Mutations in an antibody Fv modelled against thioredoxin

The target was thioredoxin from Rubinisphaera brasiliensis: MAVKHANDSTFSQAVLQSNVPVLVDFHADWCPPCRMMDSTVNEIADELGPNADVVKVNVDDAQETAASYGIRSIPTFAVVHNGQVQTQLTGVVPKDQLLTELQRFTTM

The starting binder was an antibody Fv: VH: QVQLQQPGAEVVKPGASVRLSCKASGYIFTYFAMNWVKQRPGQGLEWIGNIYPAYDKTNHNEKFKSKATLTADTSSSTAYMQLSSLTSDDSAVYYCARGDYYGEARVYWGQGTTLTVSS VL: DVQMTQSPASLSVSVGETVTITCRASENIKKALAWYQQKQGKSPQLLVYAASRLAAGVPSRFSGSGSGTQYSLKINSLQSEDFGSYYCQHYYSVPYTFGSGTKLEIK

Predicted starting complex, target first:
């Protein structure tokens, strides 16, 4: 699956109303560790295919969303399932850790 | 709390190599990059490079690519910079630094290691 | 490589005055720009990141602004503890280059 993008107006439809678990990547253009994670996030999207969504949220374009989810540092990854945040991890998180958290909610 | 511990001083002979250490505590070492910065006496700051320990990935300023080798030991939460073929131009303070980038942004610096290259 | 041009190289000013330091990048760095303060003999300390966001614990008399290639650090109502050296640094692309620095001296 291709990585999706959301802003304040599209977040609910892309993330909260998703029929699959969602990995949300809170990032910004000025954030080098965020860019470091790009290949990892793409690999996760490819490996899980239709069983999960990966949605990037640029904090400069989604300030209300970032604030409402208490984003204090980036990159921050959130696993959302059935409209609820299940876990939140900050930093350059290893791929296997992100997969582990996301796959708790997949139907594979 | 986040701490980066560096030795205060190192004295080495020209032509030798030295390995500078930066021992991290108070955070998940593998989740953040470690940066290295050079400052000669009375001079400005130069970014040397960084390492992302979780991915064993390094980035270098091209000026330092053959001079500096960056590594990390995740079991001891320690970043290392090896400087090779030392000359007097390598005499400087070397800092390690870790930074956050949103909201509560902080950059944590070691106190620096003063390297003196002297015969 | 992105080149950083920082000016002025030095300033001599009085307490209570307003100071502006500028950095120009050779290409668009998309606000990936930090400002540091360094006191003599000490490690640098972050003042501003992402061009305009204040770092934790930094007084509100400091402000950053800019976009694209032009960036500024402003210090309102200068205090005696503000003297020292100031550096910009971009972190948009490797290498993450510092500006040459500005030495701020109190008259």
């Amino acid at each position: 699956m291709a990585v999706k993008h959301a802003n304040d107006s599209t977040f609910s439809q892309a993330v909260l109303q998703s029929n699959v678990p969602v990995l949300v990547d809170f990032h910004a253009d000025w954030c080098p560790p965020c860019r470091m994670m790009d290949s990892t996030v793409n690999e996760i999207a490819d490996e899980l295919g239709p069983n999960a969504d990966v949605v990037k949220v640029n904090v400069d374009d989604a300030q209300e969303t970032a604030a409402s989810y208490g984003i204090r540092s980036i990159p921050t990854f959130a696993v959302v399932h059935n409209g609820q945040v299940q876990t939140q991890l900050t930093g350059v998180v290893p791929k296997d850790q992100l997969l582990t958290e996301l796959q708790r909610f997949t139907t594979m | 709390q986040v701490q980066l511990q560096q030795p205060g001083a190192e004295v080495v002979k020209p032509g030798a190599s030295v390995r500078l250490s930066c021992k991290a505590s108070g955070y998940i070492f593998t989740y953040f990059a470690m940066n290295w910065v050079k400052q000669r006496p009375g001079q400005g700051l130069e970014w040397i490079g960084n390492i992302y320990p979780a991915y064993d990935k390094t980035n270098h300023n091209e000026k330092f690519k053959s001079k500096a080798t960056l590594t990390a030991d995740t079991s001891s939460s320690t970043a290392y910079m090896q400087l090779s073929s030392l000359t007097s131009d390598d005499s400087a303070v070397y800092y390690c630094a870790r930074g956050d980038y949103y909201g509560e942004a902080r950059v944590y610096w070691g106190q620096g290691t003063t390297l003196t290259v002297s015969s | 490589d992105v080149q950083m041009t920082q000016s002025p190289a030095s300033l001599s000013v009085s307490v209570g005055e307003t100071v502006t330091i500028t950095c120009r990048a050779s290409e668009n760095i998309k606000k990936a720009l930090a400002w540091y303060q360094q006191k003599q003999g000490k490690s640098p300390q972050l003042l501003v990141y992402a061009a305009s966001r204040l770092a934790a614990g930094v007084p509100s008399r400091f402000s950053g602004s800019g976009s694209g290639t032009q960036y500024s650090l402003k210090i309102n109502s200068l205090q005696s503890e503000d003297f020292g050296s100031y550096y910009c640094q971009h972190y948009y692309s490797v290498p993450y280059t510092f500006g040459s620095g500005t030495k701020l001296e109190i008259k």

Residues are numbered sequentially along each chain, not by an antibody numbering scheme. Binder residues are marked heavy-chain or light-chain, and all others belong to the target. No design was made or assayed, and every structure and binding outcome was computed.

The site centred on W30, C31, P32 and P33, part of the redox motif characteristic of thioredoxins, and continued along a helix carrying R35, M36, M37 and T40. Beside it lay a loop from I71 to I74 and a stretch from G91 to K95. In the starting model, CDR-H3 and the light chain surrounded W30, CDR-H3 also followed the I71 to I74 loop, and CDR-H1 and CDR-H2 covered the surface around M36 and V92. Each trial was compared with the parent sequence, the best design up to that point.

The first trial, heavy-chain Y31G in CDR-H1, was predicted to impair binding. The tyrosine had rested against V93 and P94 while its backbone hydrogen-bonded to that of V92. Glycine kept the hydrogen bond but lost the side-chain contacts, and heavy-chain Y55 no longer bonded to T40. The backbone pairing alone was apparently not enough at this nonpolar edge of the site.

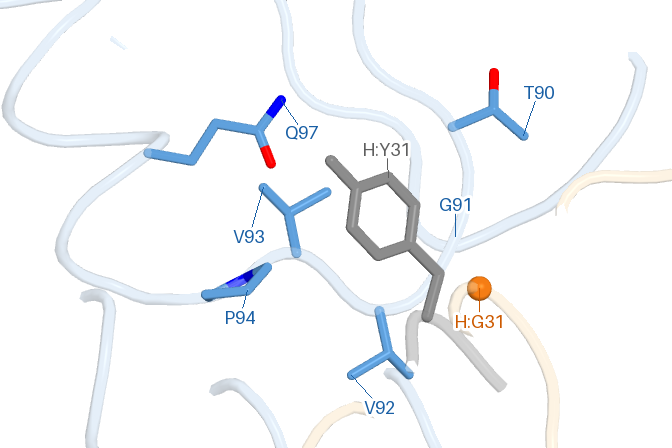
Heavy-chain Y31G near target V92, V93 and P94, with the old side chain in gray, the new one in orange and target residues in blue. Throughout, dashed lines are the polar contacts of just the one model drawn; the text follows the consensus of the predictions, so the two can differ.

Heavy-chain Y55S, in CDR-H2, also scored below the parent sequence. The tyrosine had lain against M36, M37 and V92, with hydrogen bonds to T40 and to the backbone of V93 and K95. Serine made no lasting contact with the target. It retained a hydroxyl, but presumably on too short a side chain to reach those partners.

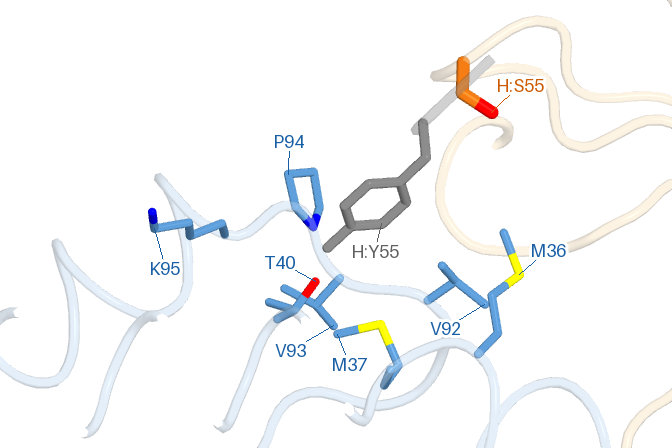
Heavy-chain Y55S with target M36, M37, T40 and V92 to K95.

With heavy-chain Y52W, in the same loop, the design was predicted to bind far worse. Tryptophan touched P33, M36 and V92, just as tyrosine had, so its own contacts did not explain the drop. Nearby, however, heavy-chain Y55 lost its hydrogen bonds to T40 and V93, and heavy-chain K57 left M36. The larger ring may have disturbed the fit of its neighbours.

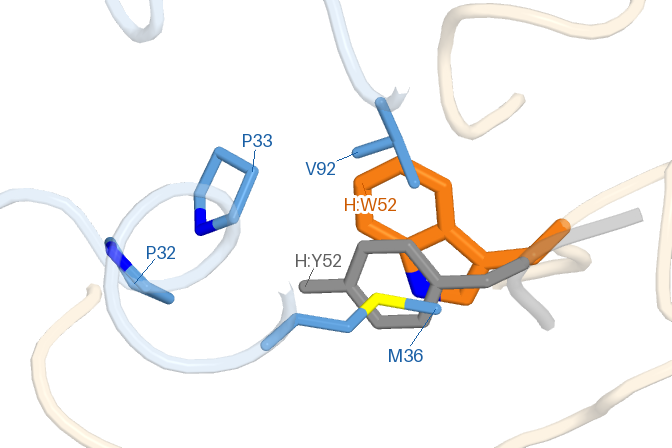
Heavy-chain Y52W with target P32, P33, M36 and V92.

Predicted binding was reduced by heavy-chain Y55A. Alanine touched only V92, giving up both methionines and the tyrosine's hydrogen bonds. Heavy-chain Y31 also lost its hold on V92, V93 and P94 and met T90 instead. This shift suggested that the tyrosine at heavy-chain position 55 helped to seat CDR-H1 as well.

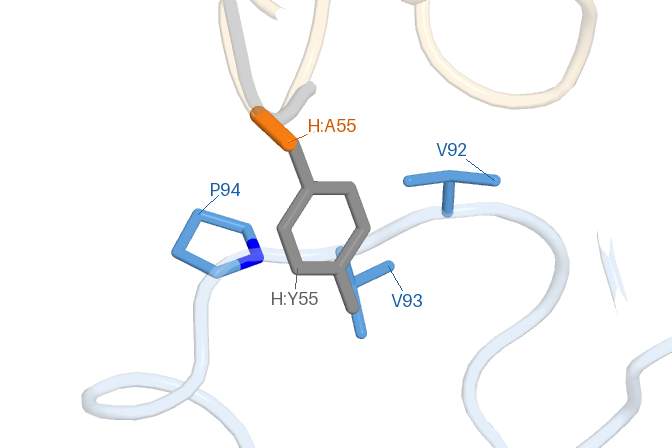
Heavy-chain Y55A with target V92, V93 and P94, the old binder laid onto the new pose.

Light-chain Y96V, in CDR-L3, was expected to hurt binding. The tyrosine had contacted P32, whereas valine had no consistent partner, and the backbone of light-chain Y91 lost its hydrogen bond to R35. Aromatic rings often sit well against proline, and valine was probably too short to substitute. The starting design remained the parent sequence.

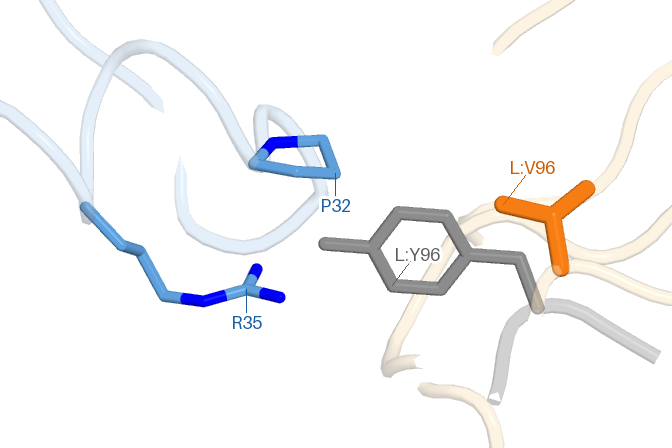
Light-chain Y96V with target P32 and R35.

Heavy-chain G103K, in CDR-H3, was predicted to improve binding. Glycine had only grazed R72, but lysine lay against it and formed a backbone-to-backbone hydrogen bond with it, while heavy-chain Y101 gained contact with C31. Both lysine and arginine are positive, so attraction between their charges could not account for the gain. More plausibly, the aliphatic part of lysine supplied contact surface, and replacing a flexible glycine steadied the loop. The mutation entered the parent sequence.

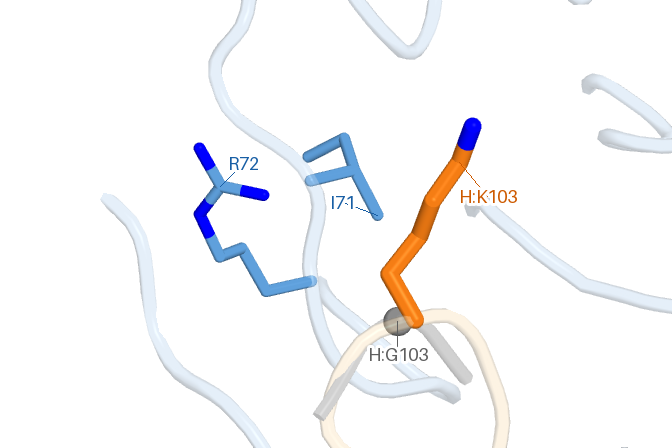
Heavy-chain G103K with target I71 and R72.

Heavy-chain Y55L scored far below this new parent sequence. Tyrosine here touched M36, M37, T40, V92, V93 and P94 and still made its hydrogen bonds, whereas leucine contacted V92 alone. Heavy-chain Y31 and F32 also came away from P94 and G91, respectively. Taken with serine and alanine, the result suggested that neither a hydroxyl nor a nonpolar side chain sufficed alone, and that the position needed a long, flat ring with a polar tip.

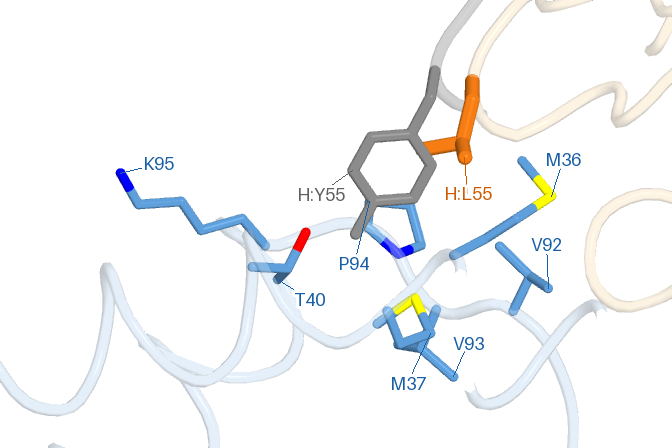
Heavy-chain Y55L with target M36, M37, T40 and V92 to K95.

Predicted binding was greatly reduced by heavy-chain Y52P. Proline kept the contact with M36 but not those with P33 and V92. Heavy-chain Y55 and K57 both lost M36, although heavy-chain A33 now touched it. Proline may have distorted the loop in addition to removing the ring. Since tryptophan had also fared poorly, this position appeared to demand a close match in size and shape.

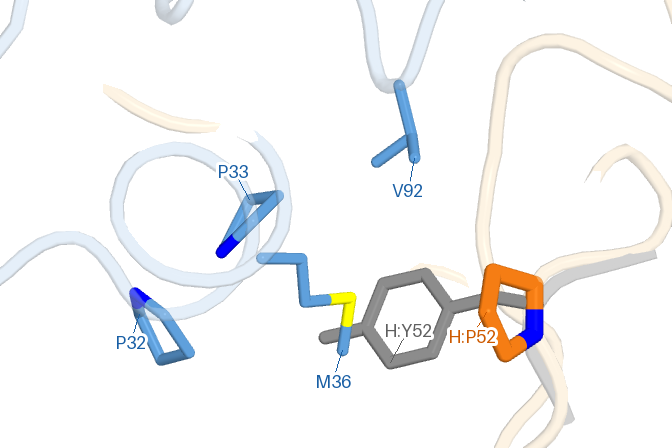
Heavy-chain Y52P with target P32, P33, M36 and V92.

Light-chain A32I, in CDR-L1, was predicted to bind better than the parent sequence. Both residues contacted W30, but isoleucine offered more nonpolar surface to the indole ring, a likely source of the gain. Light-chain R53 now reached W30 too, while light-chain Y91 lost it and heavy-chain Y101 lost a backbone hydrogen bond to S73. The mutation was carried forward alongside heavy-chain G103K.

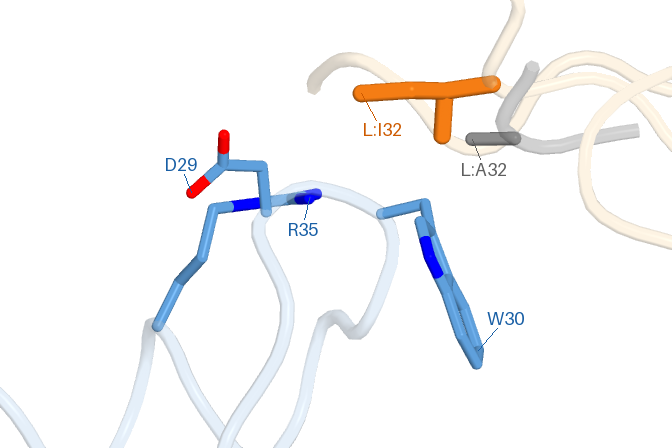
Light-chain A32I with target D29, W30 and R35.

Heavy-chain Y101T, in CDR-H3, was predicted to impair binding severely. The tyrosine had spanned W30, C31, P32 and P33, with its backbone hydrogen-bonded to that of I74. Threonine retained only W30. A short, branched side chain seemed unable to cover the motif, and the loss of the I74 bond suggested that the ring also held the backbone in place.

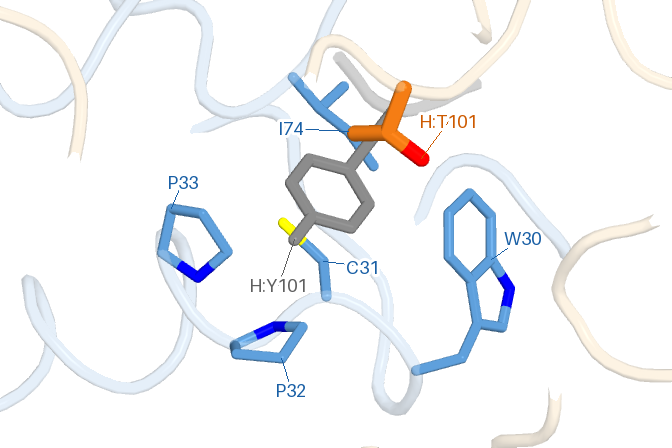
Heavy-chain Y101T with target W30 to P33 and I74.

The framework mutation light-chain Y49G scored below the parent sequence. It removed a ring that had lain against W30, and glycine made no stable contact in its place. Heavy-chain Y101 regained its backbone hydrogen bond to S73, but this evidently did not compensate. A residue outside the CDRs thus appeared to form part of the wall around W30.

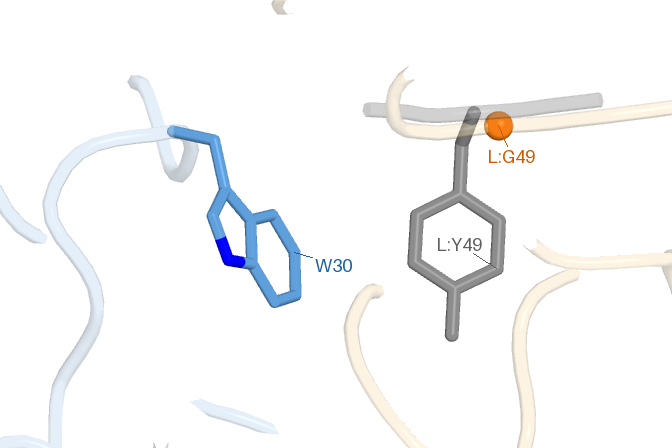
Light-chain Y49G with target W30.

With heavy-chain Y101H, predicted binding was much reduced. The complex could not be modelled with confidence, so no contacts could be assigned to the histidine. Its ring is smaller and more polar than that of tyrosine and may have suited the largely nonpolar W30 to P33 surface poorly, although no reliable structure supported this reading.

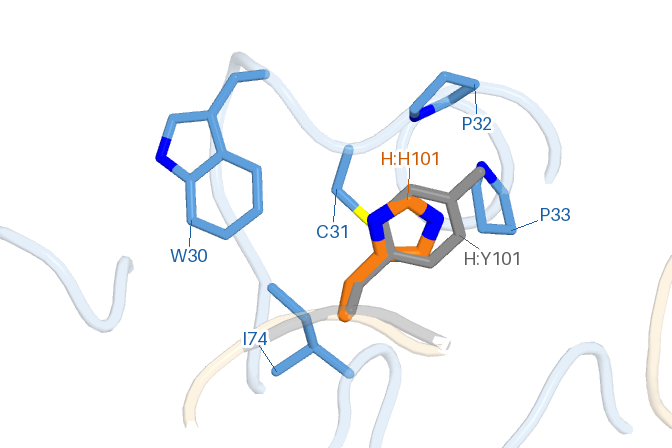
Heavy-chain Y101H with target W30 to P33 and I74.

Heavy-chain G99A, at the base of CDR-H3, was expected to help binding. Neither glycine nor alanine made a sustained contact with the target, and no contacts changed elsewhere, so the interface did not explain the result. Alanine allows fewer backbone conformations and may have favored the bound shape of the loop. It joined heavy-chain G103K and light-chain A32I in the parent sequence.

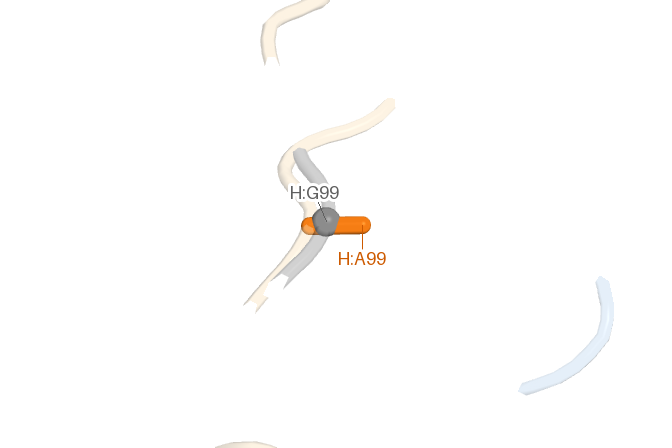
Heavy-chain G99A, with no target residue close enough to be drawn.

Heavy-chain Y101W left predicted binding essentially unchanged. Tryptophan reproduced the tyrosine's contacts from W30 to P33 and its backbone bond to I74, though light-chain Y92 lost its backbone hydrogen bond to R35. Set beside threonine and histidine, this implied that a large aromatic surface mattered here more than the hydroxyl. The parent sequence kept tyrosine.

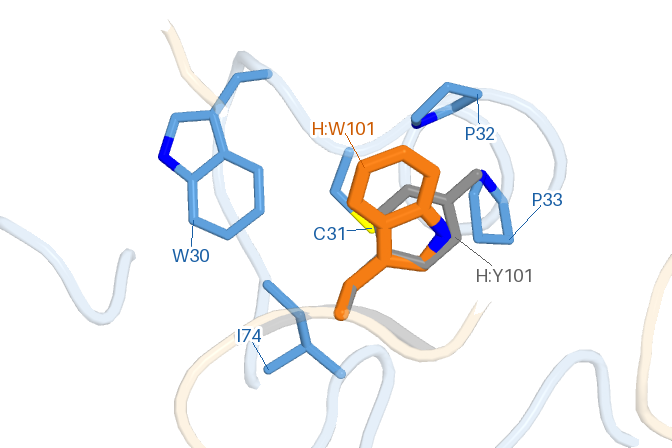
Heavy-chain Y101W with target W30 to P33 and I74.

Light-chain Y49W scored about level with the parent sequence and was not adopted. The new ring still met W30, while light-chain A50 lost that contact and heavy-chain Y31 gained a hydrogen bond to Q97. Either aromatic residue seemed able to provide the cover that glycine could not, with no evident benefit from extra bulk.

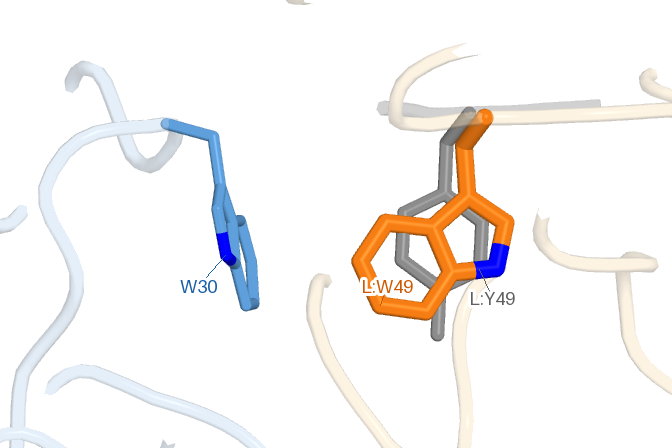
Light-chain Y49W with target W30.

Light-chain Y91N, in CDR-L3, was predicted to bind about as well as the parent sequence, which again stayed as it was. Like tyrosine, asparagine touched P32 and hydrogen-bonded to R35 through its backbone. The ring may have been dispensable because that bond did not involve it, and because its contact with W30 had already gone with light-chain A32I.

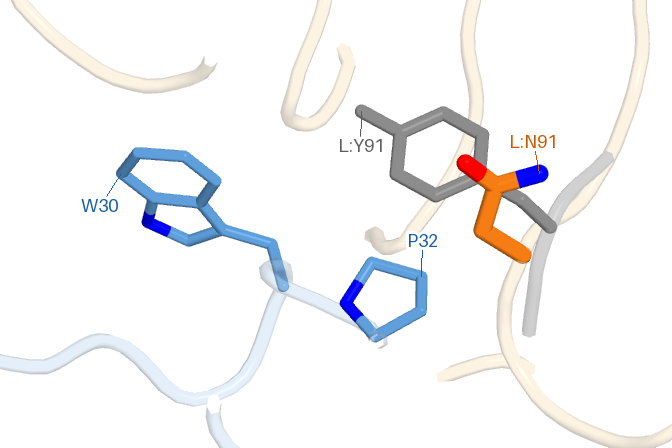
Light-chain Y91N with target W30 and P32.

The best design overall carried heavy-chain G99A + G103K and light-chain A32I. It was predicted to bind far better than the starting design, and its interface was modelled with confidence.

Its sequence was: VH: QVQLQQPGAEVVKPGASVRLSCKASGYIFTYFAMNWVKQRPGQGLEWIGNIYPAYDKTNHNEKFKSKATLTADTSSSTAYMQLSSLTSDDSAVYYCARADYYKEARVYWGQGTTLTVSS VL: DVQMTQSPASLSVSVGETVTITCRASENIKKILAWYQQKQGKSPQLLVYAASRLAAGVPSRFSGSGSGTQYSLKINSLQSEDFGSYYCQHYYSVPYTFGSGTKLEIK

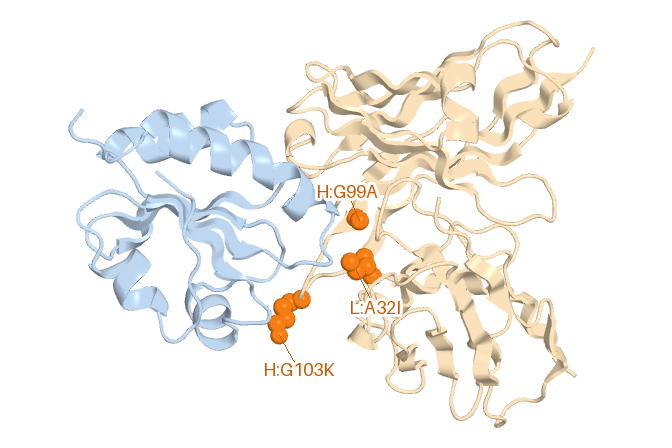
The whole final complex, with the target in pale blue, the binder in pale orange and the side chains that differ from the start as orange spheres.

For this target, the predictions favored aromatic cover of the W30 to P33 surface: tyrosine or tryptophan at heavy-chain position 101 and light-chain position 49, tyrosine at light-chain position 96, and the added nonpolar bulk of light-chain I32 against W30. Around M36 and V92 to P94, they favored tyrosine at heavy-chain positions 31, 52 and 55, the last supplying hydrogen bonds as well as a ring. In CDR-H3, they preferred alanine at heavy-chain position 99 and lysine at 103 to glycine. Heavy-chain Y102 along the I71 to I74 loop, and the salt bridges from heavy-chain E104 to R72 and light-chain R53 to D60, persisted in the final model but were not tested by mutation.

The changes to avoid, by these predictions, were smaller side chains at the aromatic positions, especially heavy-chain 52, 55 and 101, and enlargement of heavy-chain Y52 to tryptophan. Of the tyrosines tested, only light-chain Y91 gave up its ring without an apparent cost in predicted binding.